# A nanobody against quercetin 2,3-dioxygenase

The surface this nanobody covers on quercetin 2,3-dioxygenase, from an Acidobacteriaceae bacterium, is made mostly of loops and strands. It offers exposed hydrophobic side chains mixed with lysine, arginine and glutamate.

Target sequence: MTIHADSSDTAGQFAMLELEGSTGGEPPLHVHRNEDEFFLVLEGRLKVLRGTEELMLEAGDSAFLPRNIAHTFKIVSKRARFLNCITPAGFEQFFRDLGQAAGPDGVLREPGKPFSTEEMIRLAGLYACTLMP

Starting nanobody: QVQLVETGGGLVQAGGSLRLSCATSGFTLSESLTGWYRQAPGKERELVASIFGPDYINYADSVKGRFTISRDNAKNTISLEMNSLKPDDTAVYYCNIRDAYDIDNQNWGQGTQVTVSS

Folding the sequences together gives this model.
Amino acid sequence: MTIHADSSDTAGQFAMLELEGSTGGEPPLHVHRNEDEFFLVLEGRLKVLRGTEELMLEAGDSAFLPRNIAHTFKIVSKRARFLNCITPAGFEQFFRDLGQAAGPDGVLREPGKPFSTEEMIRLAGLYACTLMP
Amino acid sequence: QVQLVETGGGLVQAGGSLRLSCATSGFTLSESLTGWYRQAPGKERELVASIFGPDYINYADSVKGRFTISRDNAKNTISLEMNSLKPDDTAVYYCNIRDAYDIDNQNWGQGTQVTVSS
């Protein structure tokens, strides 16, 4: 994952992320209380669930994911790469916290353990993002 | 192994009430997006109400204030209380459950008929 712009770059107005991966690492269905998201697919194919609506996005396609509407995505090609514009900025720090916890980092990582599902839910809750209980 | 069984449909006069129930097995209800859909003759299936997590509940505009969805995780049931029923509510009502961790893993019940006479 690449953070192209964060809160300090944009005076808190938006963050721009680039995500790349294969199927199987996607987040569960979740709700952001404070942020809207905008996806723009660069490579591959995504299935987006927005509320109960399914959208198939290919390279060049985009989708707006409003706050307070449950959503997730699934990578349906072998690999995919996409931009995620998050407004307002701030939620990008959730991904930084996860990255720090994946290594031998201090404060965010329990002793040598990857994040459990419950820890992921609790961390997301700090950023007003509701995952499944 | 996954089963959804709707009950509680029937014939009711306009202004009446019904309570639909969906008994589920083979799903973890607390980890799912669950809801009720309906399909009238000659129309597409439409969302009536959905529930996800502790406080995400969504209703179609046509039923707001009249219908209430609820979920009982201990009993593995999803319920729809329907009040102030109108002839336009006549449809087959379906229960749906979708895994929040695998959105391709969703299942439908067989449906229960609700008929509202004028």
């Amino acid at each position: 994952m690449t953070i192209h712009a964060d809160s300090s770059d944009t005076a808190g107005q938006f963050a721009m992320l680039e995500l790349e991966g294969s199927t199987g690492g996607e987040p569960p269905l979740h709700v952001h209380r404070n942020e809207d998201e905008f996806f723009l697919v660069l490579e591959g194919r995504l299935k987006v669930l927005r509320g109960t609506e399914e959208l198939m996005l290919e390279a060049g396609d985009s989708a707006f994911l409003p706050r307070n509407i449950a959503h997730t995505f699934k990578i349906v090609s072998k690999r995919a790469r996409f931009l995620n514009c998050i407004t307002p900025a701030g939620f990008e720090q959730f991904f930084r916290d996860l990255g720090q916890a994946a290594g031998p980092d201090g404060v965010l990582r329990e002793p040598g353990k990857p994040f459990s599902t419950e820890e992921m839910i609790r961390l997301a809750g700090l950023y007003a993002c509701t995952l499944m209980p | 192994q996954v089963q959804l069984v709707e009950t509680g449909g029937g014939l009711v006069q306009a202004g009446g009430s019904l309570r639909l129930s969906c008994a589920t097995s083979g799903f973890t209800l607390s980890e799912s997006l669950t809801g009720w859909y309906r399909q009238a003759p000659g129309k597409e299936r439409e969302l009536v109400a959905s529930i996800f997590g502790p406080d995400y509940i969504n209703y179609a505009d046509s039923v707001k204030g009249r219908f209430t969805i609820s979920r009982d995780n201990a009993k593995n049931t999803i319920s729809l209380e329907m009040n102030s029923l109108k002839p336009d509510d006549t449809a087959v009502y379906y229960c749906n459950i979708r895994d929040a961790y695998d959105i391709d893993n969703q299942n439908w019940g067989q449906g229960t008929q609700v008929t509202v006479s004028s």

All structures and binding outcomes here come from computation, with nothing measured. Numbering is sequential along each chain and follows no antibody scheme. Each step mutates the binder of the best design so far and is compared with it.

## Step 1: Ile103Glu + Gln106Asn

In the binder's CDR3, Ile103 rests on target Lys47, Leu49 and Thr72, while Gln106 grazes target Glu54. The computed effect is strongly negative for binding, and no reliable pose emerges. Burying a carboxylate against leucine is probably costly, though the two mutations are not separated.

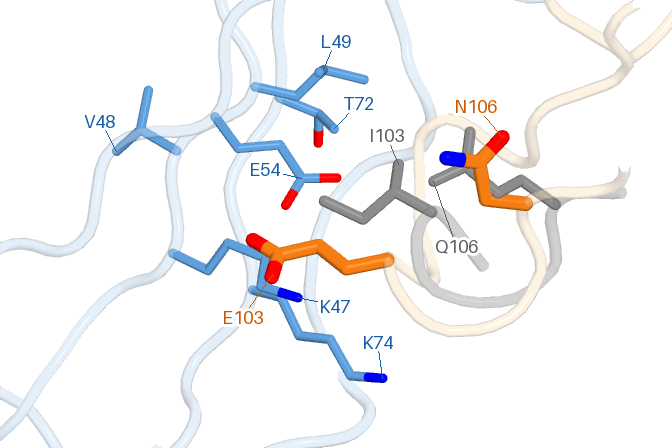
Ile103Glu + Gln106Asn on the earlier pose, with old side chains gray, new ones orange and target residues, including Lys47, Leu49 and Glu54, blue. Throughout, dashed lines are the polar contacts of just the one model drawn; only those that persist from model to model count as bonds in the text.

## Step 2: Tyr56Arg + Arg98Tyr

Tyr56 in CDR2 contacts target Val31, Ile69 and Ala70, hydrogen bonding to the Ala70 backbone. Arg98 in CDR3 lies on target Leu49 and forms a salt bridge with Glu54. The variant is predicted to associate far less readily and cannot be placed with confidence. Losing either the ring or the charge pair could explain this.

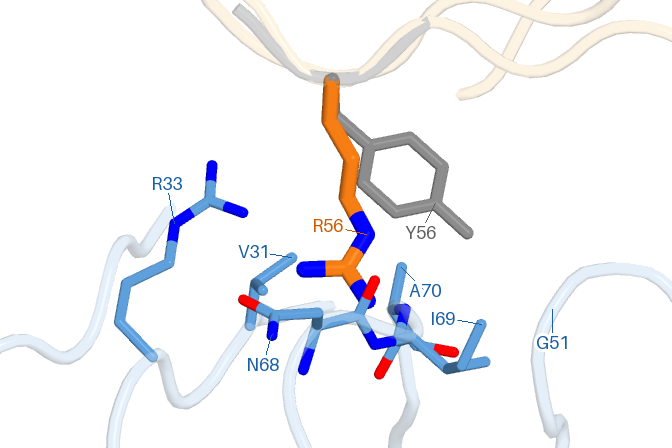
Tyr56Arg on the earlier pose, near target Val31, Arg33 and Ala70.

## Step 3: Leu33Ile + Phe52Trp

Leu33 in CDR1 touches target Leu29. Phe52 in CDR2 covers target Leu29, His30, Val31, Ala70 and Met132. Predicted affinity rises, and both mutations are carried forward.

Ile33 keeps its contact, while Trp52 trades Met132 for Leu131 and Pro133. Binder Tyr56 gains Pro133 but loses Ile69 and its hydrogen bond, and binder Asp55 loses a salt bridge to target Arg33. Better hydrophobic fit may outweigh these losses.

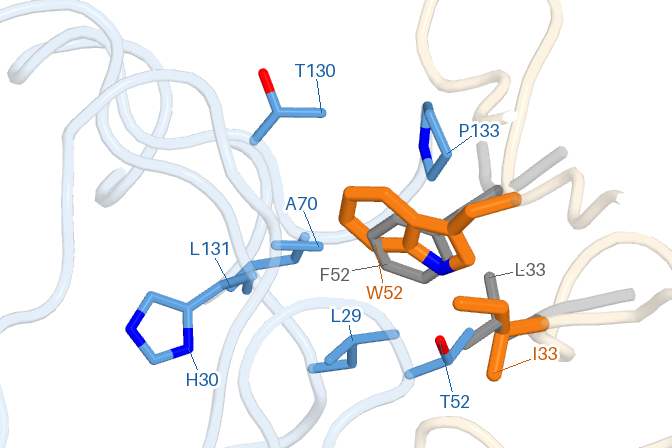
Phe52Trp and Leu33Ile beside target Leu29, His30, Leu131 and Pro133.

## Step 4: Trp52Phe + Tyr56Phe

Binder Trp52 spans the target's Leu29 loop and its tail, and Tyr56 touches target Val31 and Pro133. The computed effect on binding is about flat, so the best design so far stays. Phe52 gives up Leu131 and Pro133, and Phe56 contacts Val31 and Thr130. The smaller rings seem sufficient here.

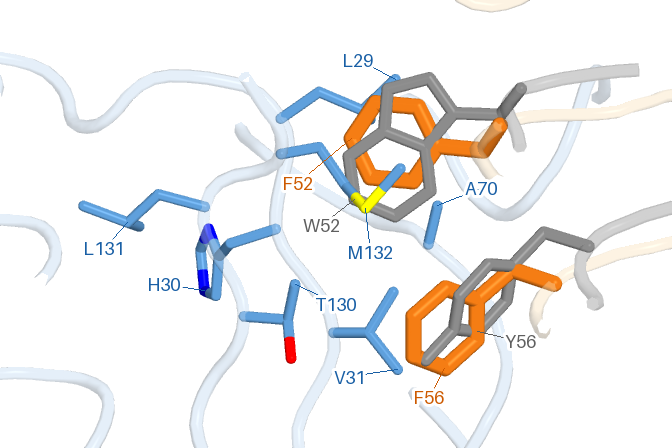
Trp52Phe + Tyr56Phe beside target Leu29, Val31 and Thr130.

## Step 5: Glu31Arg + Tyr56Phe

Glu31 in CDR1 only brushes target Met132, and Tyr56 lies on target Val31 and Pro133. The modelled variant associates far less readily. Arg31 remains peripheral, Phe56 meets target Val31, Arg33 and Thr130, and binder Trp52 shifts from Leu131 and Pro133 to Met132. These changes do not explain so large a drop.

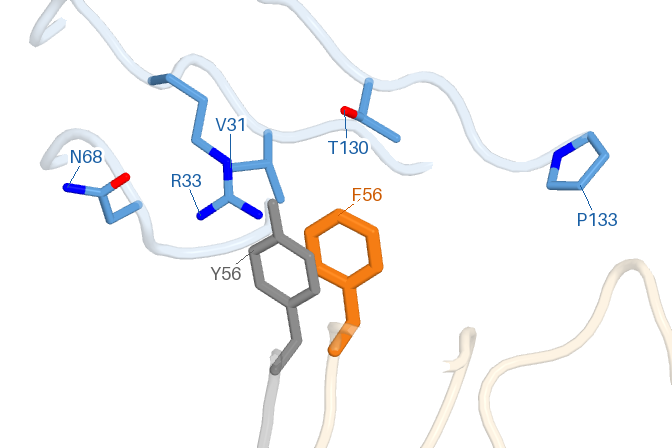
Tyr56Phe beside target Val31, Arg33 and Thr130.

## Step 6: Tyr56Trp + Asp104Trp

Tyr56 sits on target Val31 and Pro133, while Asp104 in CDR3 forms salt bridges with target Lys47 and Lys74. Predicted affinity falls sharply. The binder adopts a different pose, with Trp56 on the strands bearing those lysines and Trp104 on target Val31 and Arg33. Removing the aspartate may release a charge anchor that orients the binder.

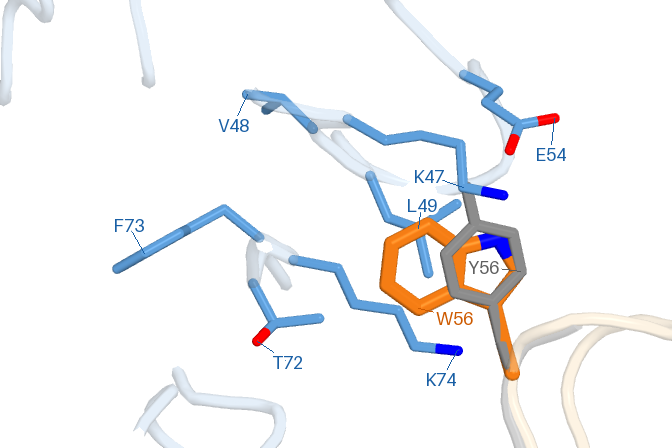
Tyr56Trp, with the old binder laid onto the new pose, near target Lys47, Leu49 and Lys74.

## Step 7: Ser50Thr + Arg98Val

Ser50 in CDR2 barely reaches target Thr52, while Arg98 contacts target Leu49 and pairs with Glu54. The calculation comes out strongly negative for binding, with no dependable pose. Valine has neither arginine's reach nor its charge, making it the likelier cause.

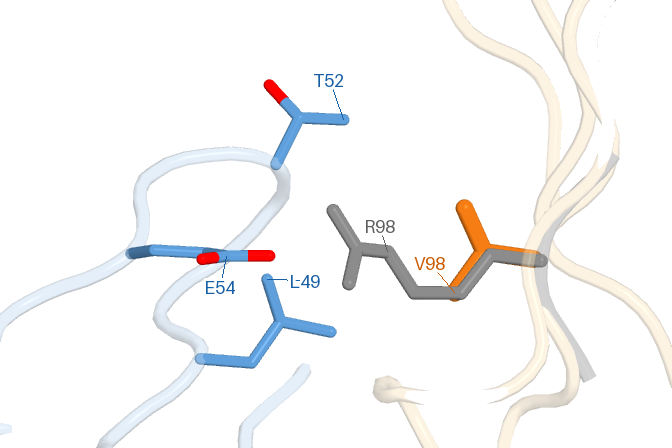
Arg98Val on the earlier pose, near target Leu49, Thr52 and Glu54.

## Step 8: Trp52Phe + Asp104Asn

Trp52 covers the target's Leu29 loop and tail, and Asp104 pairs with target Lys47 and Lys74. This variant is expected to associate much less readily, and its placement is uncertain. Since Phe52 is tolerated in step 4, suspicion falls on asparagine, which keeps aspartate's shape but lacks its charge.

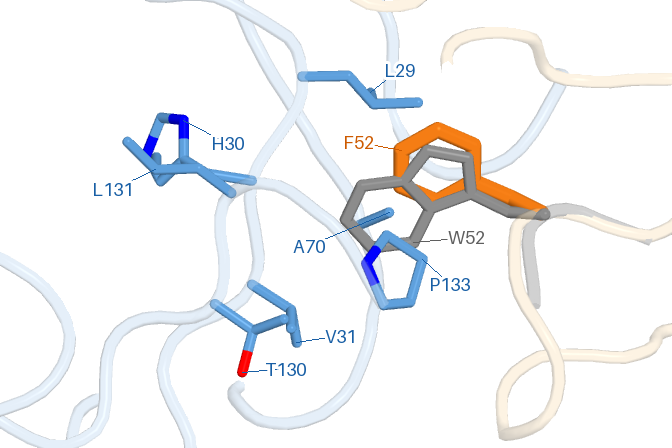
Trp52Phe on the earlier pose, near target Leu29, Val31 and Pro133.

## Step 9: Trp52Phe + Tyr101Trp

Trp52 again starts on the target's Leu29 loop and tail, while Tyr101 in CDR3 touches target Pro28. Predicted affinity goes up, and both mutations are kept.

Phe52 loses only Leu131, and Trp101 adds target Thr117 and Met132. Binder Tyr56 now hydrogen bonds to target Arg33, and binder Arg71 to the Pro133 backbone. Wider coverage and the new bonds may both contribute.

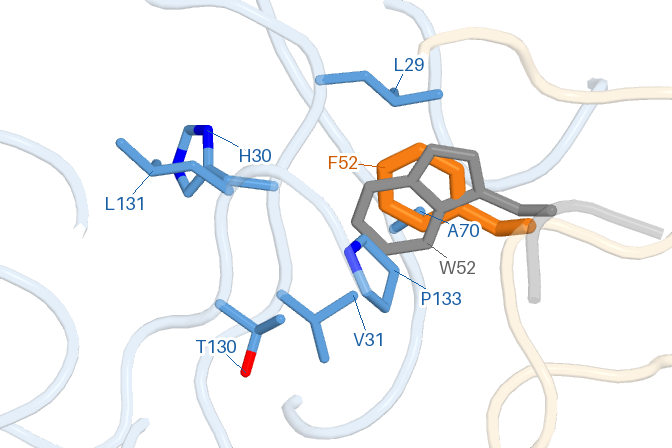
Trp52Phe beside target Leu29, His30, Val31 and Pro133.

## Step 10: Ile33Leu + Tyr56Phe

Ile33 touches target Leu29. Tyr56 contacts target Val31, Thr130 and Pro133 and hydrogen bonds to Arg33. The computed result is strongly negative for binding. Leu33 keeps its contact, but Phe56 cannot form the hydrogen bond, and binder Phe52, Phe56 and Arg71 all leave Pro133. Phe56 is tolerated in step 4, so the loss may depend on its neighbours, including Leu33.

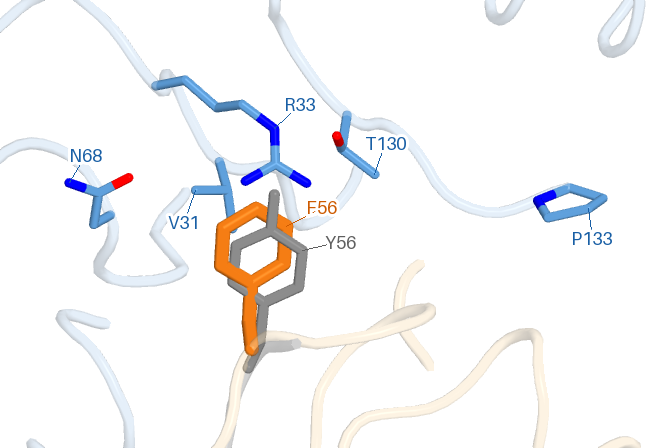
Ile33Leu's partner mutation, Tyr56Phe, beside target Val31, Arg33 and Thr130.

## Step 11: Glu31Asp + Tyr56Glu

Binder Glu31 now rests on target Met132, and Tyr56 lies among target Val31, Arg33, Thr130 and Pro133. The variant is predicted to associate far less readily. Asp31 only skims Pro133. Glu56 keeps Val31 and gains a salt bridge with Arg33, but loses Thr130 and Pro133. An exposed charge pair may be poor compensation for a ring's packing.

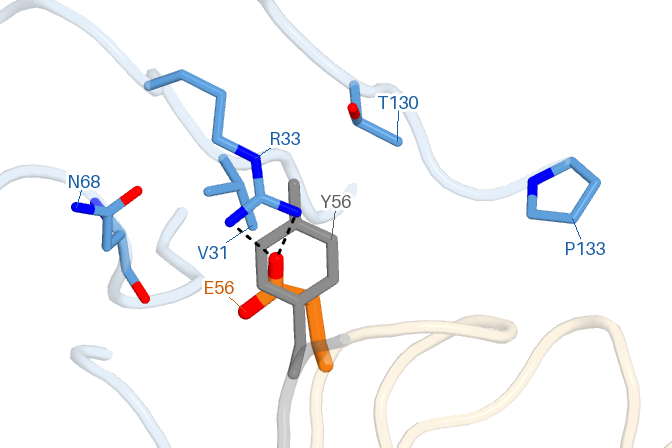
Tyr56Glu beside target Val31, Arg33 and Thr130.

## Step 12: Ile33Leu + Phe52Tyr + Tyr56Phe + Trp101Tyr

Ile33 and Phe52 sit on the target's Leu29 loop, Tyr56 bonds to target Arg33, and Trp101 covers target Pro28, Thr117 and Met132. Predicted affinity goes down.

Leu33 adds target Thr52. Tyr52 hydrogen bonds to the Leu29 backbone but leaves His30 and Val31. Phe56 lacks the bond to Arg33, and Tyr101 loses Thr117. Reduced packing is a plausible cause, though no single mutation can be blamed.

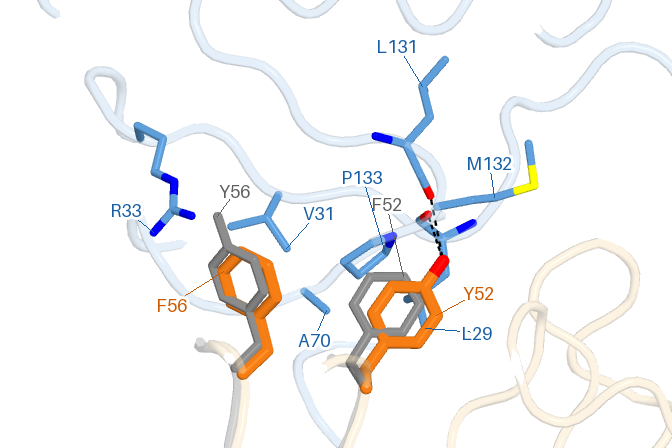
Phe52Tyr and Tyr56Phe beside target Leu29, Val31, Arg33 and Pro133.

## Step 13: Ile103Val + Asp104Gly

Ile103 lies on target Lys47, Leu49 and Thr72, and Asp104 pairs with Lys47 and Lys74. The modelled effect is strongly negative for binding, and no convincing pose is found. The pair shrinks a hydrophobic side chain, removes a charge and probably loosens CDR3.

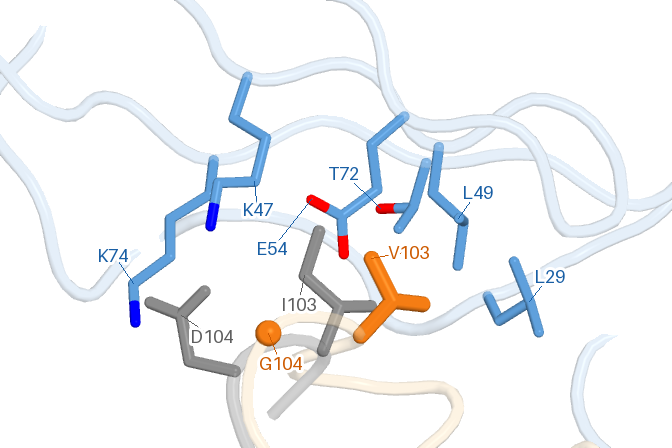
Ile103Val + Asp104Gly on the earlier pose, near target Lys47, Leu49 and Lys74.

## Step 14: Glu31Arg + Pro54Thr + Tyr56Phe + Trp101Tyr

Glu31 touches target Met132, and Pro54 in CDR2 grazes target Pro133. Tyr56 bonds to target Arg33, and Trp101 covers target Pro28, Thr117 and Met132. The variant is predicted to associate more readily, and all four mutations are carried forward.

Arg31 is peripheral and Thr54 makes no lasting contact. Phe56 lies on target Val31, Arg33, Asn68 and Thr130. Tyr101 keeps the tryptophan's contacts and hydrogen bonds to the Met132 backbone, while binder Asp102 loses a salt bridge to target Lys74.

Glu31Arg + Tyr56Phe fares badly in step 5, where the binder has Trp52 and Pro54. Context evidently matters, perhaps through the shape of CDR2.

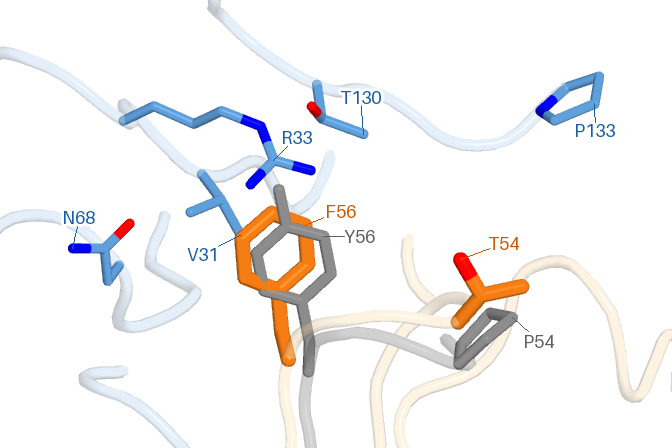
Tyr56Phe and Pro54Thr near target Val31, Arg33, Asn68 and Pro133.

## Step 15: Gly53Ser + Ala100Phe

Gly53 in CDR2 just reaches target Met132. Ala100 in CDR3 sits against target Leu29, the two joined by a backbone hydrogen bond. Computed affinity drops steeply, leaving no trustworthy pose. A ring may not fit where the backbones approach so closely, and serine may also disturb CDR2.

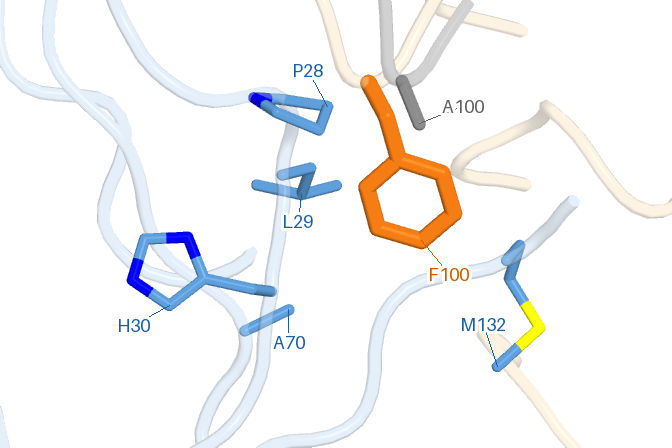
Ala100Phe on the earlier pose, near target Pro28, Leu29 and His30.

## Step 16: Thr34Ser + Phe56Trp

Thr34 in CDR1 has no persistent target contact, while Phe56 lies on target Val31, Arg33, Asn68 and Thr130. The computed effect is positive for binding, and both mutations are kept.

Ser34 stays off the target, and Trp56 touches the same residues, possibly covering them more fully. An indirect effect of Ser34 cannot be excluded. Unlike in step 6, Trp56 here has Asp104 still in place.

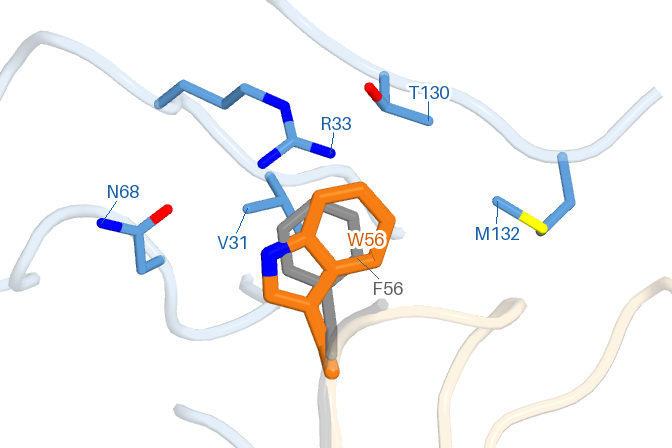
Phe56Trp beside target Val31, Arg33, Asn68 and Thr130.

## Step 17: Phe52Met + Gly53Val + Ala100Tyr + Ile103Tyr

Phe52 and Ala100 contact the target's Leu29 loop, Gly53 skims target Met132, and Ile103 rests on target Leu49 and Thr72. The variant is predicted to associate far less readily and has no reliable pose. Losing one ring while enlarging three other side chains probably spoils the fit.

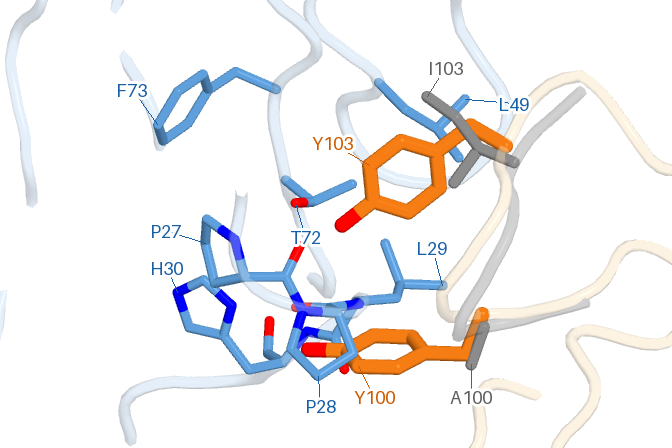
Ile103Tyr and Ala100Tyr on the earlier pose, near target Leu29, Leu49 and Thr72.

## The resulting design

The best design overall comes from step 16 and differs from the start by Glu31Arg + Leu33Ile + Thr34Ser + Pro54Thr + Tyr56Trp. It is predicted to bind far better than the starting nanobody, with a confidently modelled interface.

Final nanobody: QVQLVETGGGLVQAGGSLRLSCATSGFTLSRSISGWYRQAPGKERELVASIFGTDWINYADSVKGRFTISRDNAKNTISLEMNSLKPDDTAVYYCNIRDAYDIDNQNWGQGTQVTVSS

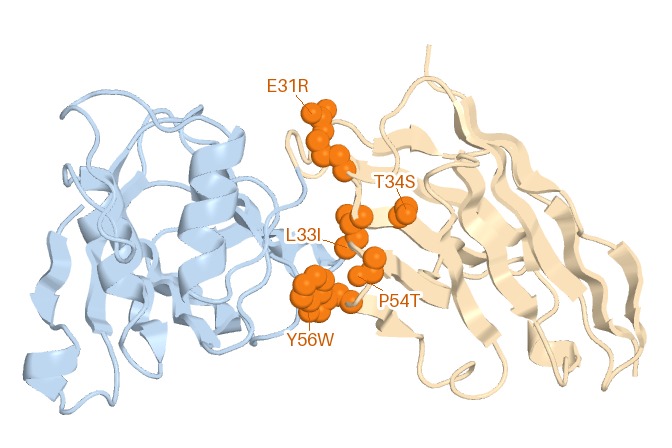
The final complex, with the target pale blue, the binder pale orange and side chains that differ from the start as orange spheres.

## What this target wants

The predictions favor hydrophobic cover over the target's Leu29 loop, with binder Ile33 on Leu29 and Phe or Trp at binder position 52. Position 56 suits an aromatic ring over target Val31, Arg33 and Thr130, finally tryptophan, although the best ring depends on its neighbours. Beside it, binder Asp55 pairs with Arg33. Tyr or Trp at binder position 101 covers target Pro28 and Thr117.

On the strands, the predictions favor binder Arg98 against target Glu54, Ile103 against Leu49 and Thr72, and Asp104 between Lys47 and Lys74. Binder Ala100 and Gly53 appear best left small, with Ala100 making its backbone bond to Leu29.

The predictions disfavor removing the charge at binder position 98 or 104, placing charge at 56 or 103, and adding bulk at 53 or 100. Because every mutation comes with others, these are inferences from combinations.